# Shaping a minibinder against a Streptomyces VOC family protein

A phenylalanine on one of the target's strands marks this site, with small nonpolar residues, arginines and loops around it. The target is a VOC family protein from Streptomyces, and the binder is an 86-residue minibinder. All structures and outcomes here are computed, with binding judged from predicted interfaces and never measured.

Target sequence: MVVQQPSKQSAPRVVAPHHIGIHVTSIDAALPFFVDVLGLEVAFRWSPRAPYLGTLLADPRYEMEAVVLRVAGSTFAVELVHFGHVSVRAADARSAAPGTAHLALAVSDVDAMCQRVREEGYELLSDPVVPTIGPIRGGKVVLVLGPDGVRVELIESPRWLHDTGHLP

Starting binder: GRRTRTMRIRDADGEVIFHLTYYPDASPDEQRRQLAPIIQIFARFVGSLDRAIRLLERAGREQLGSDNEEERAFARIVLELARSMR

Backbone model:
Amino acid sequence: MVVQQPSKQSAPRVVAPHHIGIHVTSIDAALPFFVDVLGLEVAFRWSPRAPYLGTLLADPRYEMEAVVLRVAGSTFAVELVHFGHVSVRAADARSAAPGTAHLALAVSDVDAMCQRVREEGYELLSDPVVPTIGPIRGGKVVLVLGPDGVRVELIESPRWLHDTGHLP
Amino acid sequence: GRRTRTMRIRDADGEVIFHLTYYPDASPDEQRRQLAPIIQIFARFVGSLDRAIRLLERAGREQLGSDNEEERAFARIVLELARSMR
């Protein structure tokens, strides 16, 4: 007996990256870190209001505003989001608890960036370190805590990648 | 920081939905170079490049009527770039 199978449908898929959202307690308070310290550029701001957002966020009283930032020379987009209906303080952001995330950015000079971070009053989790093994050995890395404890990793490529022609 | 201004972008119903940020003291060439990648990001948020261009053309035409020369100058750049990307 032959069993007739139904026709196949195309499987769902991720089609492209869109942006990463970072929730902050105040956009205006967060902007100096992302713009003045990290050098990201403001592209545009928006404050969507629509009934579907109350459903999506499970709160009909929602208040939302956002700013979209970009990394110069690219279309990589970071969206800072503030939900005005939420009045809780940020959790302890020093924790590397499962489910947390960090943003990693390649920079030209970790030491110079760290000086700027310190001058602007932000915290480094350590002095910069030089990886001794792995794909970026001989480079430099550090973790920075931004506003609301947002974790940002700064990565400087090792000189041997430039000397061997893998990077310009 | 650097001094910024914004251009208001409206939806079909006339509601301001985005504020596009620019540096009014940058040269026209610098403003154009900065704007091109922003339009690509904006297109992702509004669904397509064609929709982004239509929204920007409307916003540029509106700002072209401004009393402020910096606003008019940026509006001209937006309109020129939108036309070239059609």

The binder's second strand pairs with the target's backbone at Ala43 and Arg45, while its first helix lies across the target's Phe44. Each variant is built on the running best and compared with it.

## 1. I41F

With I41F in the binder's helix, the modelled interface deteriorates sharply. Ile41 nestles among the target's Phe44, Arg70, Thr75 and Ala77, whereas the variant yields no reliable pose. A rigid ring is probably too bulky for this space.

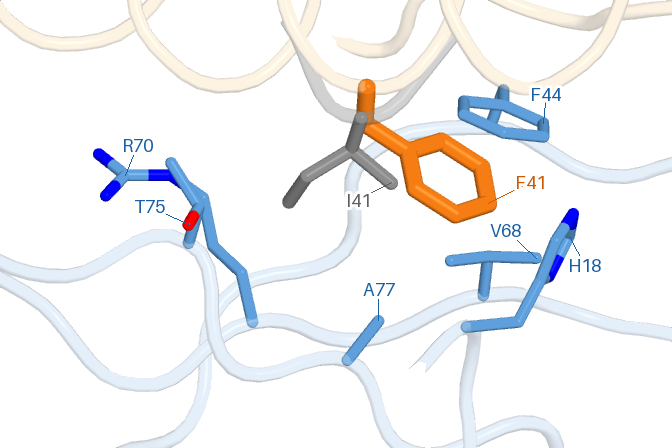
I41F laid onto the earlier pose near target Phe44, Arg70, Thr75 and Ala77, with the old side chain gray, the new one orange and target residues blue. Only one of the repeated predictions is pictured each time, with dashes for its possible hydrogen bonds; the text goes by what most predictions agree on, which may be fewer bonds.

## 2. H19T, L20F, Y23D

H19T and L20F in the second strand, with Y23D in the following loop, leave predicted binding about level. Thr19 keeps the backbone hydrogen bond to target Arg45, which needs no particular side chain. Phe20 gains packing on target Phe44, but binder Thr21 loses its hold on target Val42 and Ala43, perhaps cancelling the benefit.

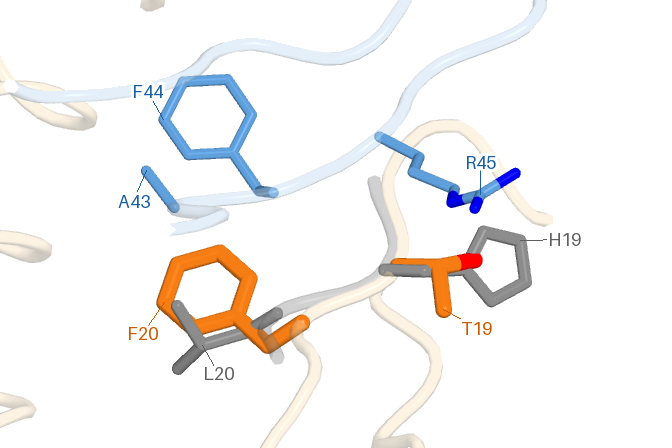
H19T and L20F beside target Ala43, Phe44 and Arg45.

## 3. Q40K

The helix replacement Q40K makes little difference to the modelled interface. Lysine rests on target Thr75 as glutamine does, suggesting that either long side chain serves. The starting design remains the running best.

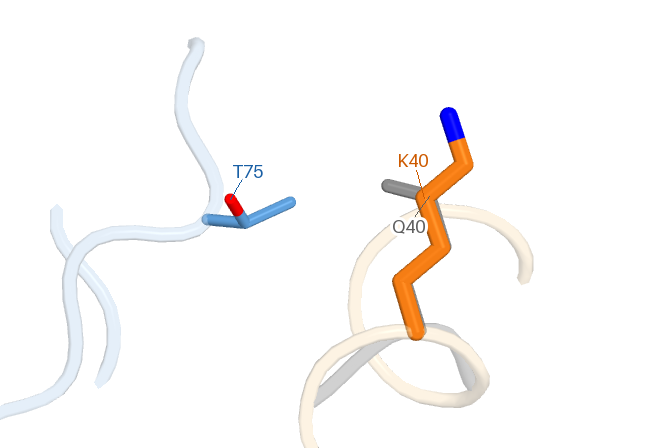
Q40K next to target Thr75.

## 4. I41T

I41T is expected to be a weaker binder. The smaller, more polar threonine only grazes the target's Phe44, Val68, Arg70 and Ala77. Together with the phenylalanine result, this suggests that the space needs nonpolar filling of about isoleucine's size.

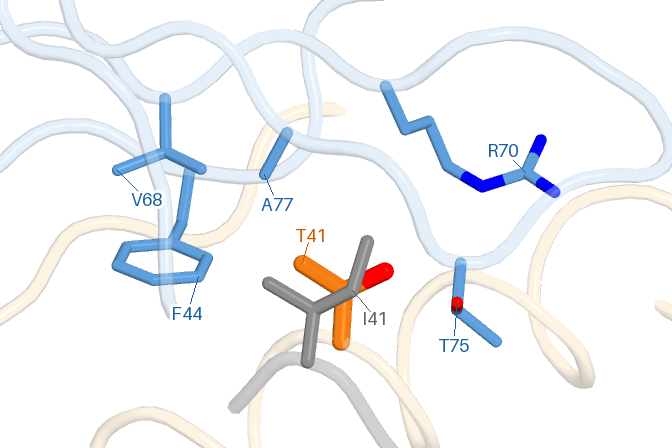
I41T among target Phe44, Val68, Arg70, Thr75 and Ala77.

## 5. I17F, R44L, F45N

Combining I17F in the strand with R44L and F45N in the helix is predicted to diminish binding greatly. No dependable pose emerges. Leucine cannot reproduce binder Arg44's side-chain hydrogen bonds to the backbone of target His18 and Thr75. Asparagine lacks the ring that binder Phe45 sets against target His18, His19, Phe44 and Val68. Either loss could matter, and I17F may contribute.

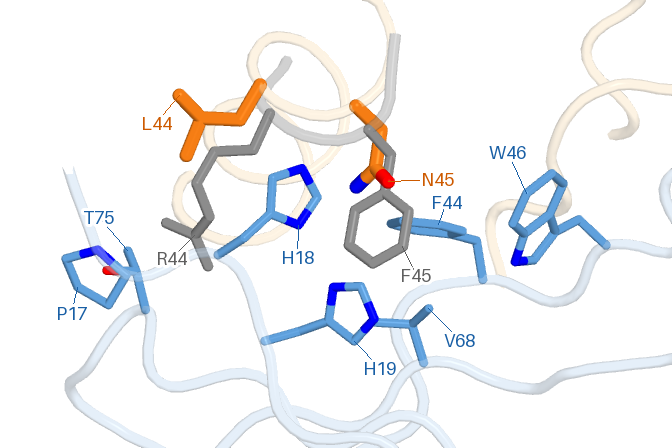
F45N and R44L laid onto the earlier pose near target His18, His19, Phe44 and Thr75.

## 6. P37E

With P37E in the helix, the modelled interface improves. Proline simply leans on target Arg70. Glutamate forms a salt bridge with it and hydrogen-bonds to the backbone of target Gly73, while binder Gln34 also settles against Arg70. Matching the arginine's charge plausibly explains the gain, and this variant becomes the running best.

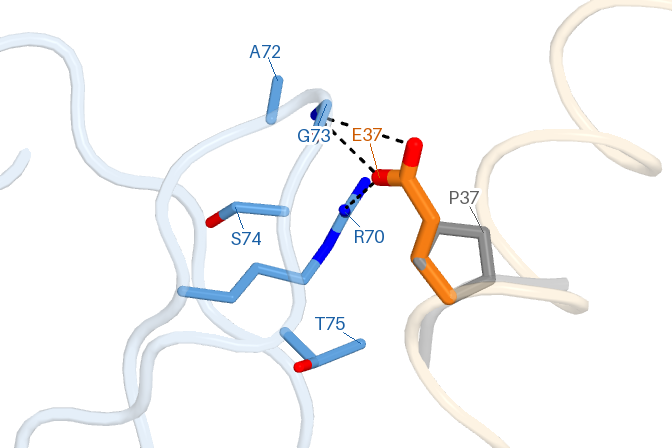
P37E facing target Arg70, Gly73 and neighboring loop residues.

## 7. F18M, L20R, F42G

The strand replacements F18M and L20R, joined by F42G in the helix, give what is expected to be a much weaker binder. Met18 retains target Phe44 but loses Trp46, Gly42 hardly reaches Phe44, and Arg20 stays marginal. Removing these rings probably thins the hydrophobic cover, and glycine may also loosen the helix.

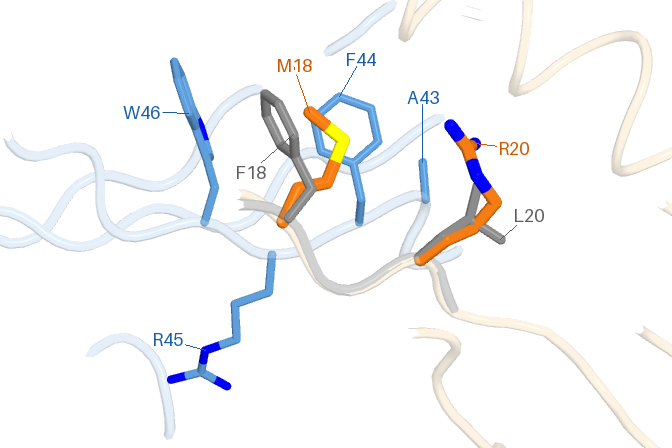
F18M and L20R near target Ala43, Phe44, Arg45 and Trp46.

## 8. G1K

G1K, at the binder's amino terminus, neither boosts nor diminishes predicted binding appreciably. Like glycine, lysine only brushes target Asp36, and the opposite charges form no salt bridge.

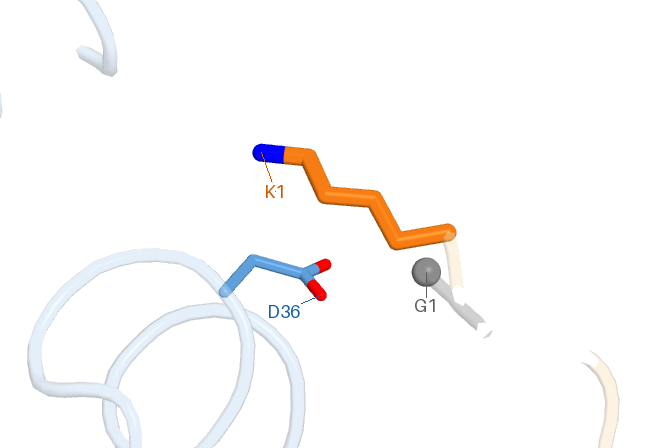
G1K near target Asp36.

## 9. I17T

The modelled interface holds steady with I17T in the second strand. Both side chains only skim the target's Arg45, Trp46 and Ser47. Binder Leu20 and Tyr23 gain contacts and Ile41 loses target Ala77, with no clear net effect, so the replacement is not kept here.

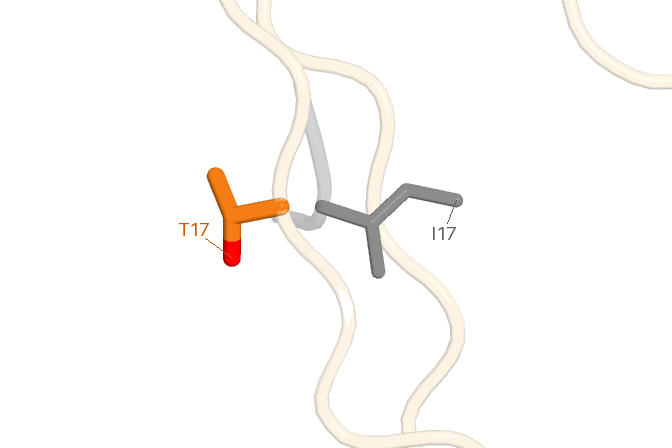
I17T, with no target residue close enough to draw.

## 10. H19W, T21W, Y23N

H19W, T21W and Y23N, along the strand and its following loop, are predicted to diminish binding. Both tryptophans preserve the backbone pairing, and Trp19 adds packing on target Arg45 and Trp46. However, Asn23 gives up tyrosine's contact with target Glu41, and binder Gln34 leaves Arg70. The added bulk does not appear to compensate.

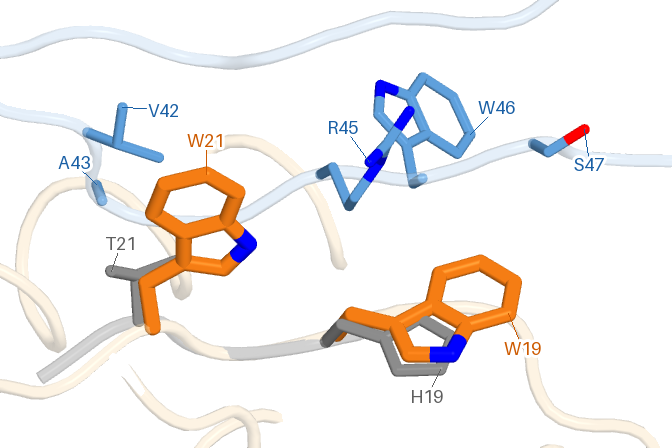
T21W and H19W along target Val42, Ala43, Arg45 and Trp46.

## 11. F18W, Q34Y, F45M

When F18W in the strand accompanies Q34Y and F45M in the helix, the modelled interface deteriorates severely. Tyr34 still meets target Arg70, but binder Trp18, Met45 and Ile41 all lack the former packing on target Phe44. Uncovering that ring is a likely cause, though no single replacement can be blamed.

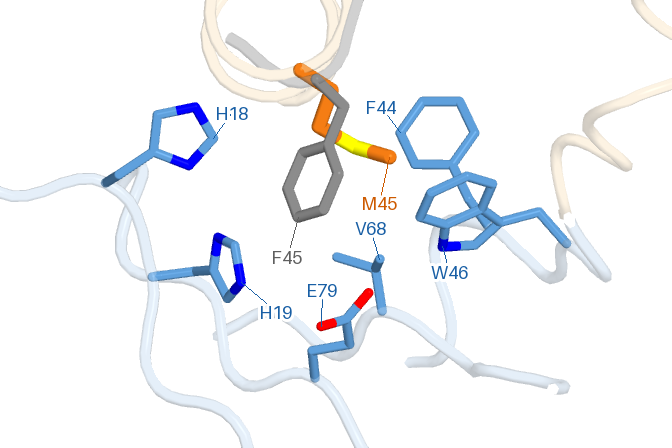
F45M near target His18, His19, Phe44 and Val68.

## 12. E37A, Q40R, F45W

The helix variant carrying E37A, Q40R and F45W is expected to be a weaker binder. Trp45 reaches further, adding target Trp46, Ala77 and Glu79. Meanwhile Ala37 forfeits the salt bridge to target Arg70 and the hydrogen bond to Gly73, and Arg40 scarcely meets Thr75. The polar losses may outweigh the broader packing.

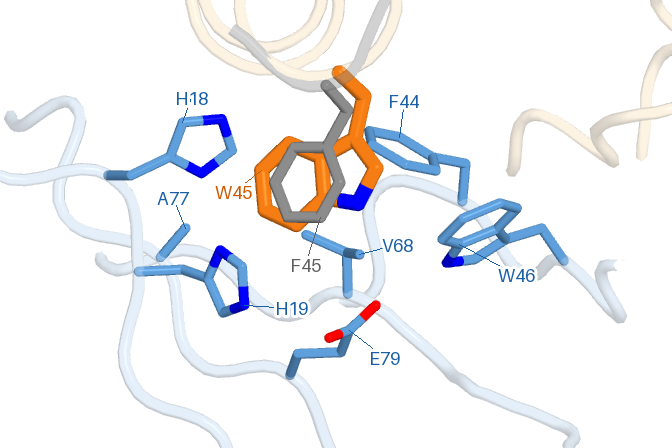
F45W among target His18, Phe44, Trp46, Ala77 and Glu79.

## 13. R8E

Predicted binding is essentially unchanged by R8E in the binder's first strand. Neither residue makes lasting contact with the target, which fits the indifference to reversing the charge.

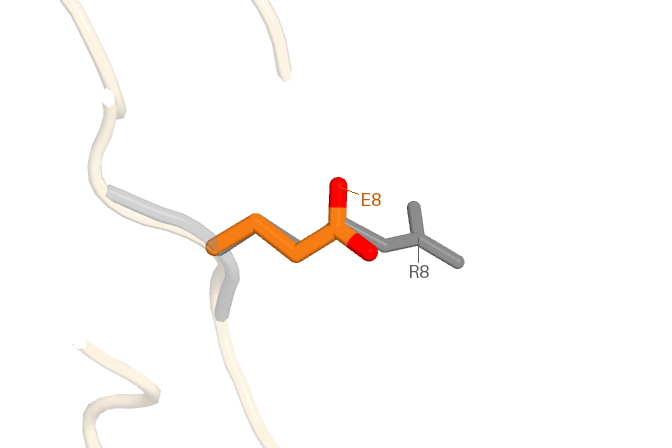
R8E, with no target residue close enough to draw.

## 14. G1S, R8E, I17T

Together, G1S, R8E and I17T are predicted to boost binding. None gains a contact of its own, but binder Val16 and Phe45 now pack on target Trp46. A subtle shift in pose is possible, although the contacts do not reveal its cause. R8E and I17T were each neutral alone, and G1S is untested alone, so the credit belongs to the set. All three join Glu37 in the running best.

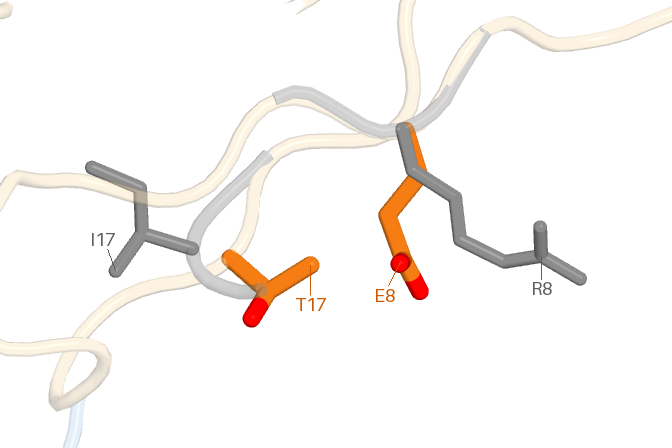
I17T and R8E, with no target residue close enough to draw.

## 15. F45P

F45P in the helix is expected to make a far weaker binder. Proline still touches target Phe44 and Trp46 but loses His18, His19, Val68 and Glu79. The backbone of binder Arg44 also loses its hydrogen bond to target His18. Proline probably both underfills the site and distorts the helix.

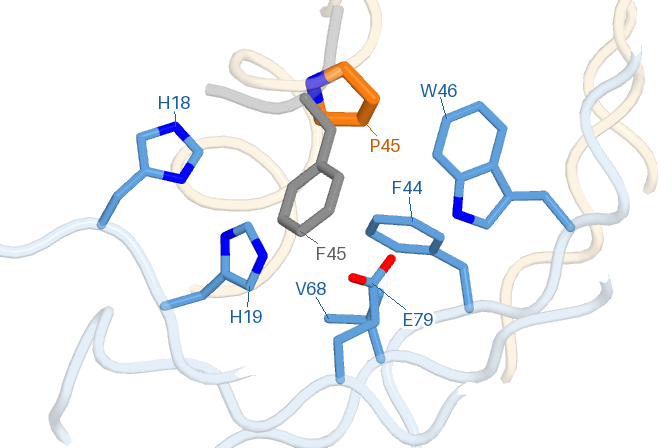
F45P near target His18, His19, Phe44, Trp46, Val68 and Glu79.

## 16. E15W, E37H, I38Y

With E15W in a loop and E37H and I38Y in the helix, the modelled interface deteriorates greatly. Trp15 finds target Ala50 and Pro51. His37, however, offers target Arg70 a hydrogen bond in place of a salt bridge, and both Tyr38 and binder Gln34 lose their packing there. The weakened grip on Arg70 is a plausible explanation.

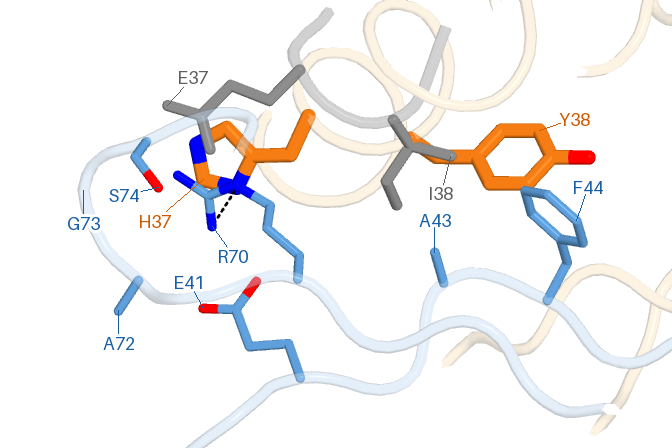
E37H and I38Y near target Ala43, Arg70 and Gly73.

## 17. E37S

On its own, E37S is predicted to diminish binding. Serine hydrogen-bonds to target Arg70 and the backbone of Ser74, but the salt bridge disappears, as does binder Gln34's packing. Neutral hydrogen bonding seems an incomplete substitute for glutamate's charge and reach.

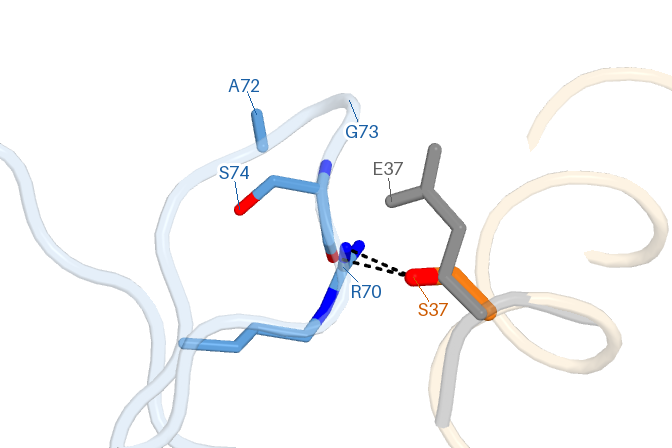
E37S beside target Arg70, Gly73 and Ser74.

## 18. L20G, Y23H, F45W

L20G in the strand, Y23H in the loop and F45W in the helix leave the modelled interface about as good as before. Positions 20 and 23 stay peripheral. Trp45 adds target Ala77 and a hydrogen bond to Glu79, while binder Ile41 loses Ala77 and Gln34 loses Arg70. Tryptophan appears tolerable with Glu37 present, but the variant is not adopted.

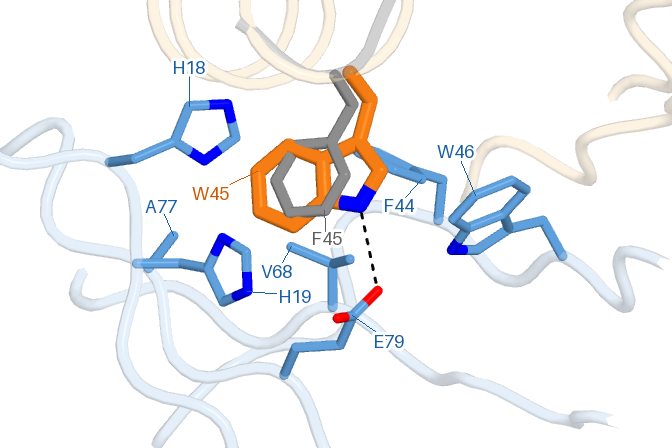
F45W among target His18, Phe44, Trp46, Ala77 and Glu79.

## What this target wants

The overall best is variant 14, carrying G1S, R8E, I17T and P37E. Its interface is modelled with confidence, and it is expected to bind far more strongly than the starting design.

Final binder: SRRTRTMEIRDADGEVTFHLTYYPDASPDEQRRQLAEIIQIFARFVGSLDRAIRLLERAGREQLGSDNEEERAFARIVLELARSMR

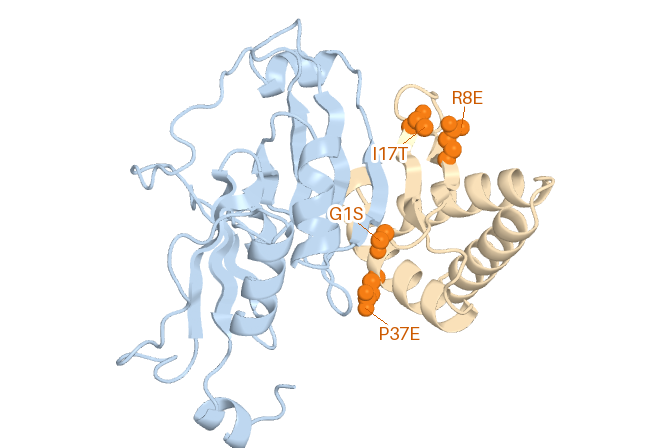
The final complex, with the target pale blue, the binder pale orange and side chains that differ from the start as orange spheres.

The predictions favor a hydrophobic cluster around the target's Phe44 and Trp46. This means isoleucine at binder position 41, a large aromatic at 45 and, on evidence from combined replacements, phenylalanines at 18 and 42.

Around that cluster, they favor glutamate at binder position 37 to pair with target Arg70, flanked by Gln34 and Ile38. Binder positions 19 and 21 supply backbone pairing with target Arg45 and Ala43. Binder Arg44 bonds to the target's loops, though its value is never isolated, and positions 1, 8, 17 and 40 tolerate the single replacements tried.

The changes to avoid in these models are a ring or a small polar residue at binder position 41, proline at 45, loss of the negative charge at 37, and extra bulk that comes at the cost of contacts with target Phe44 or Arg70.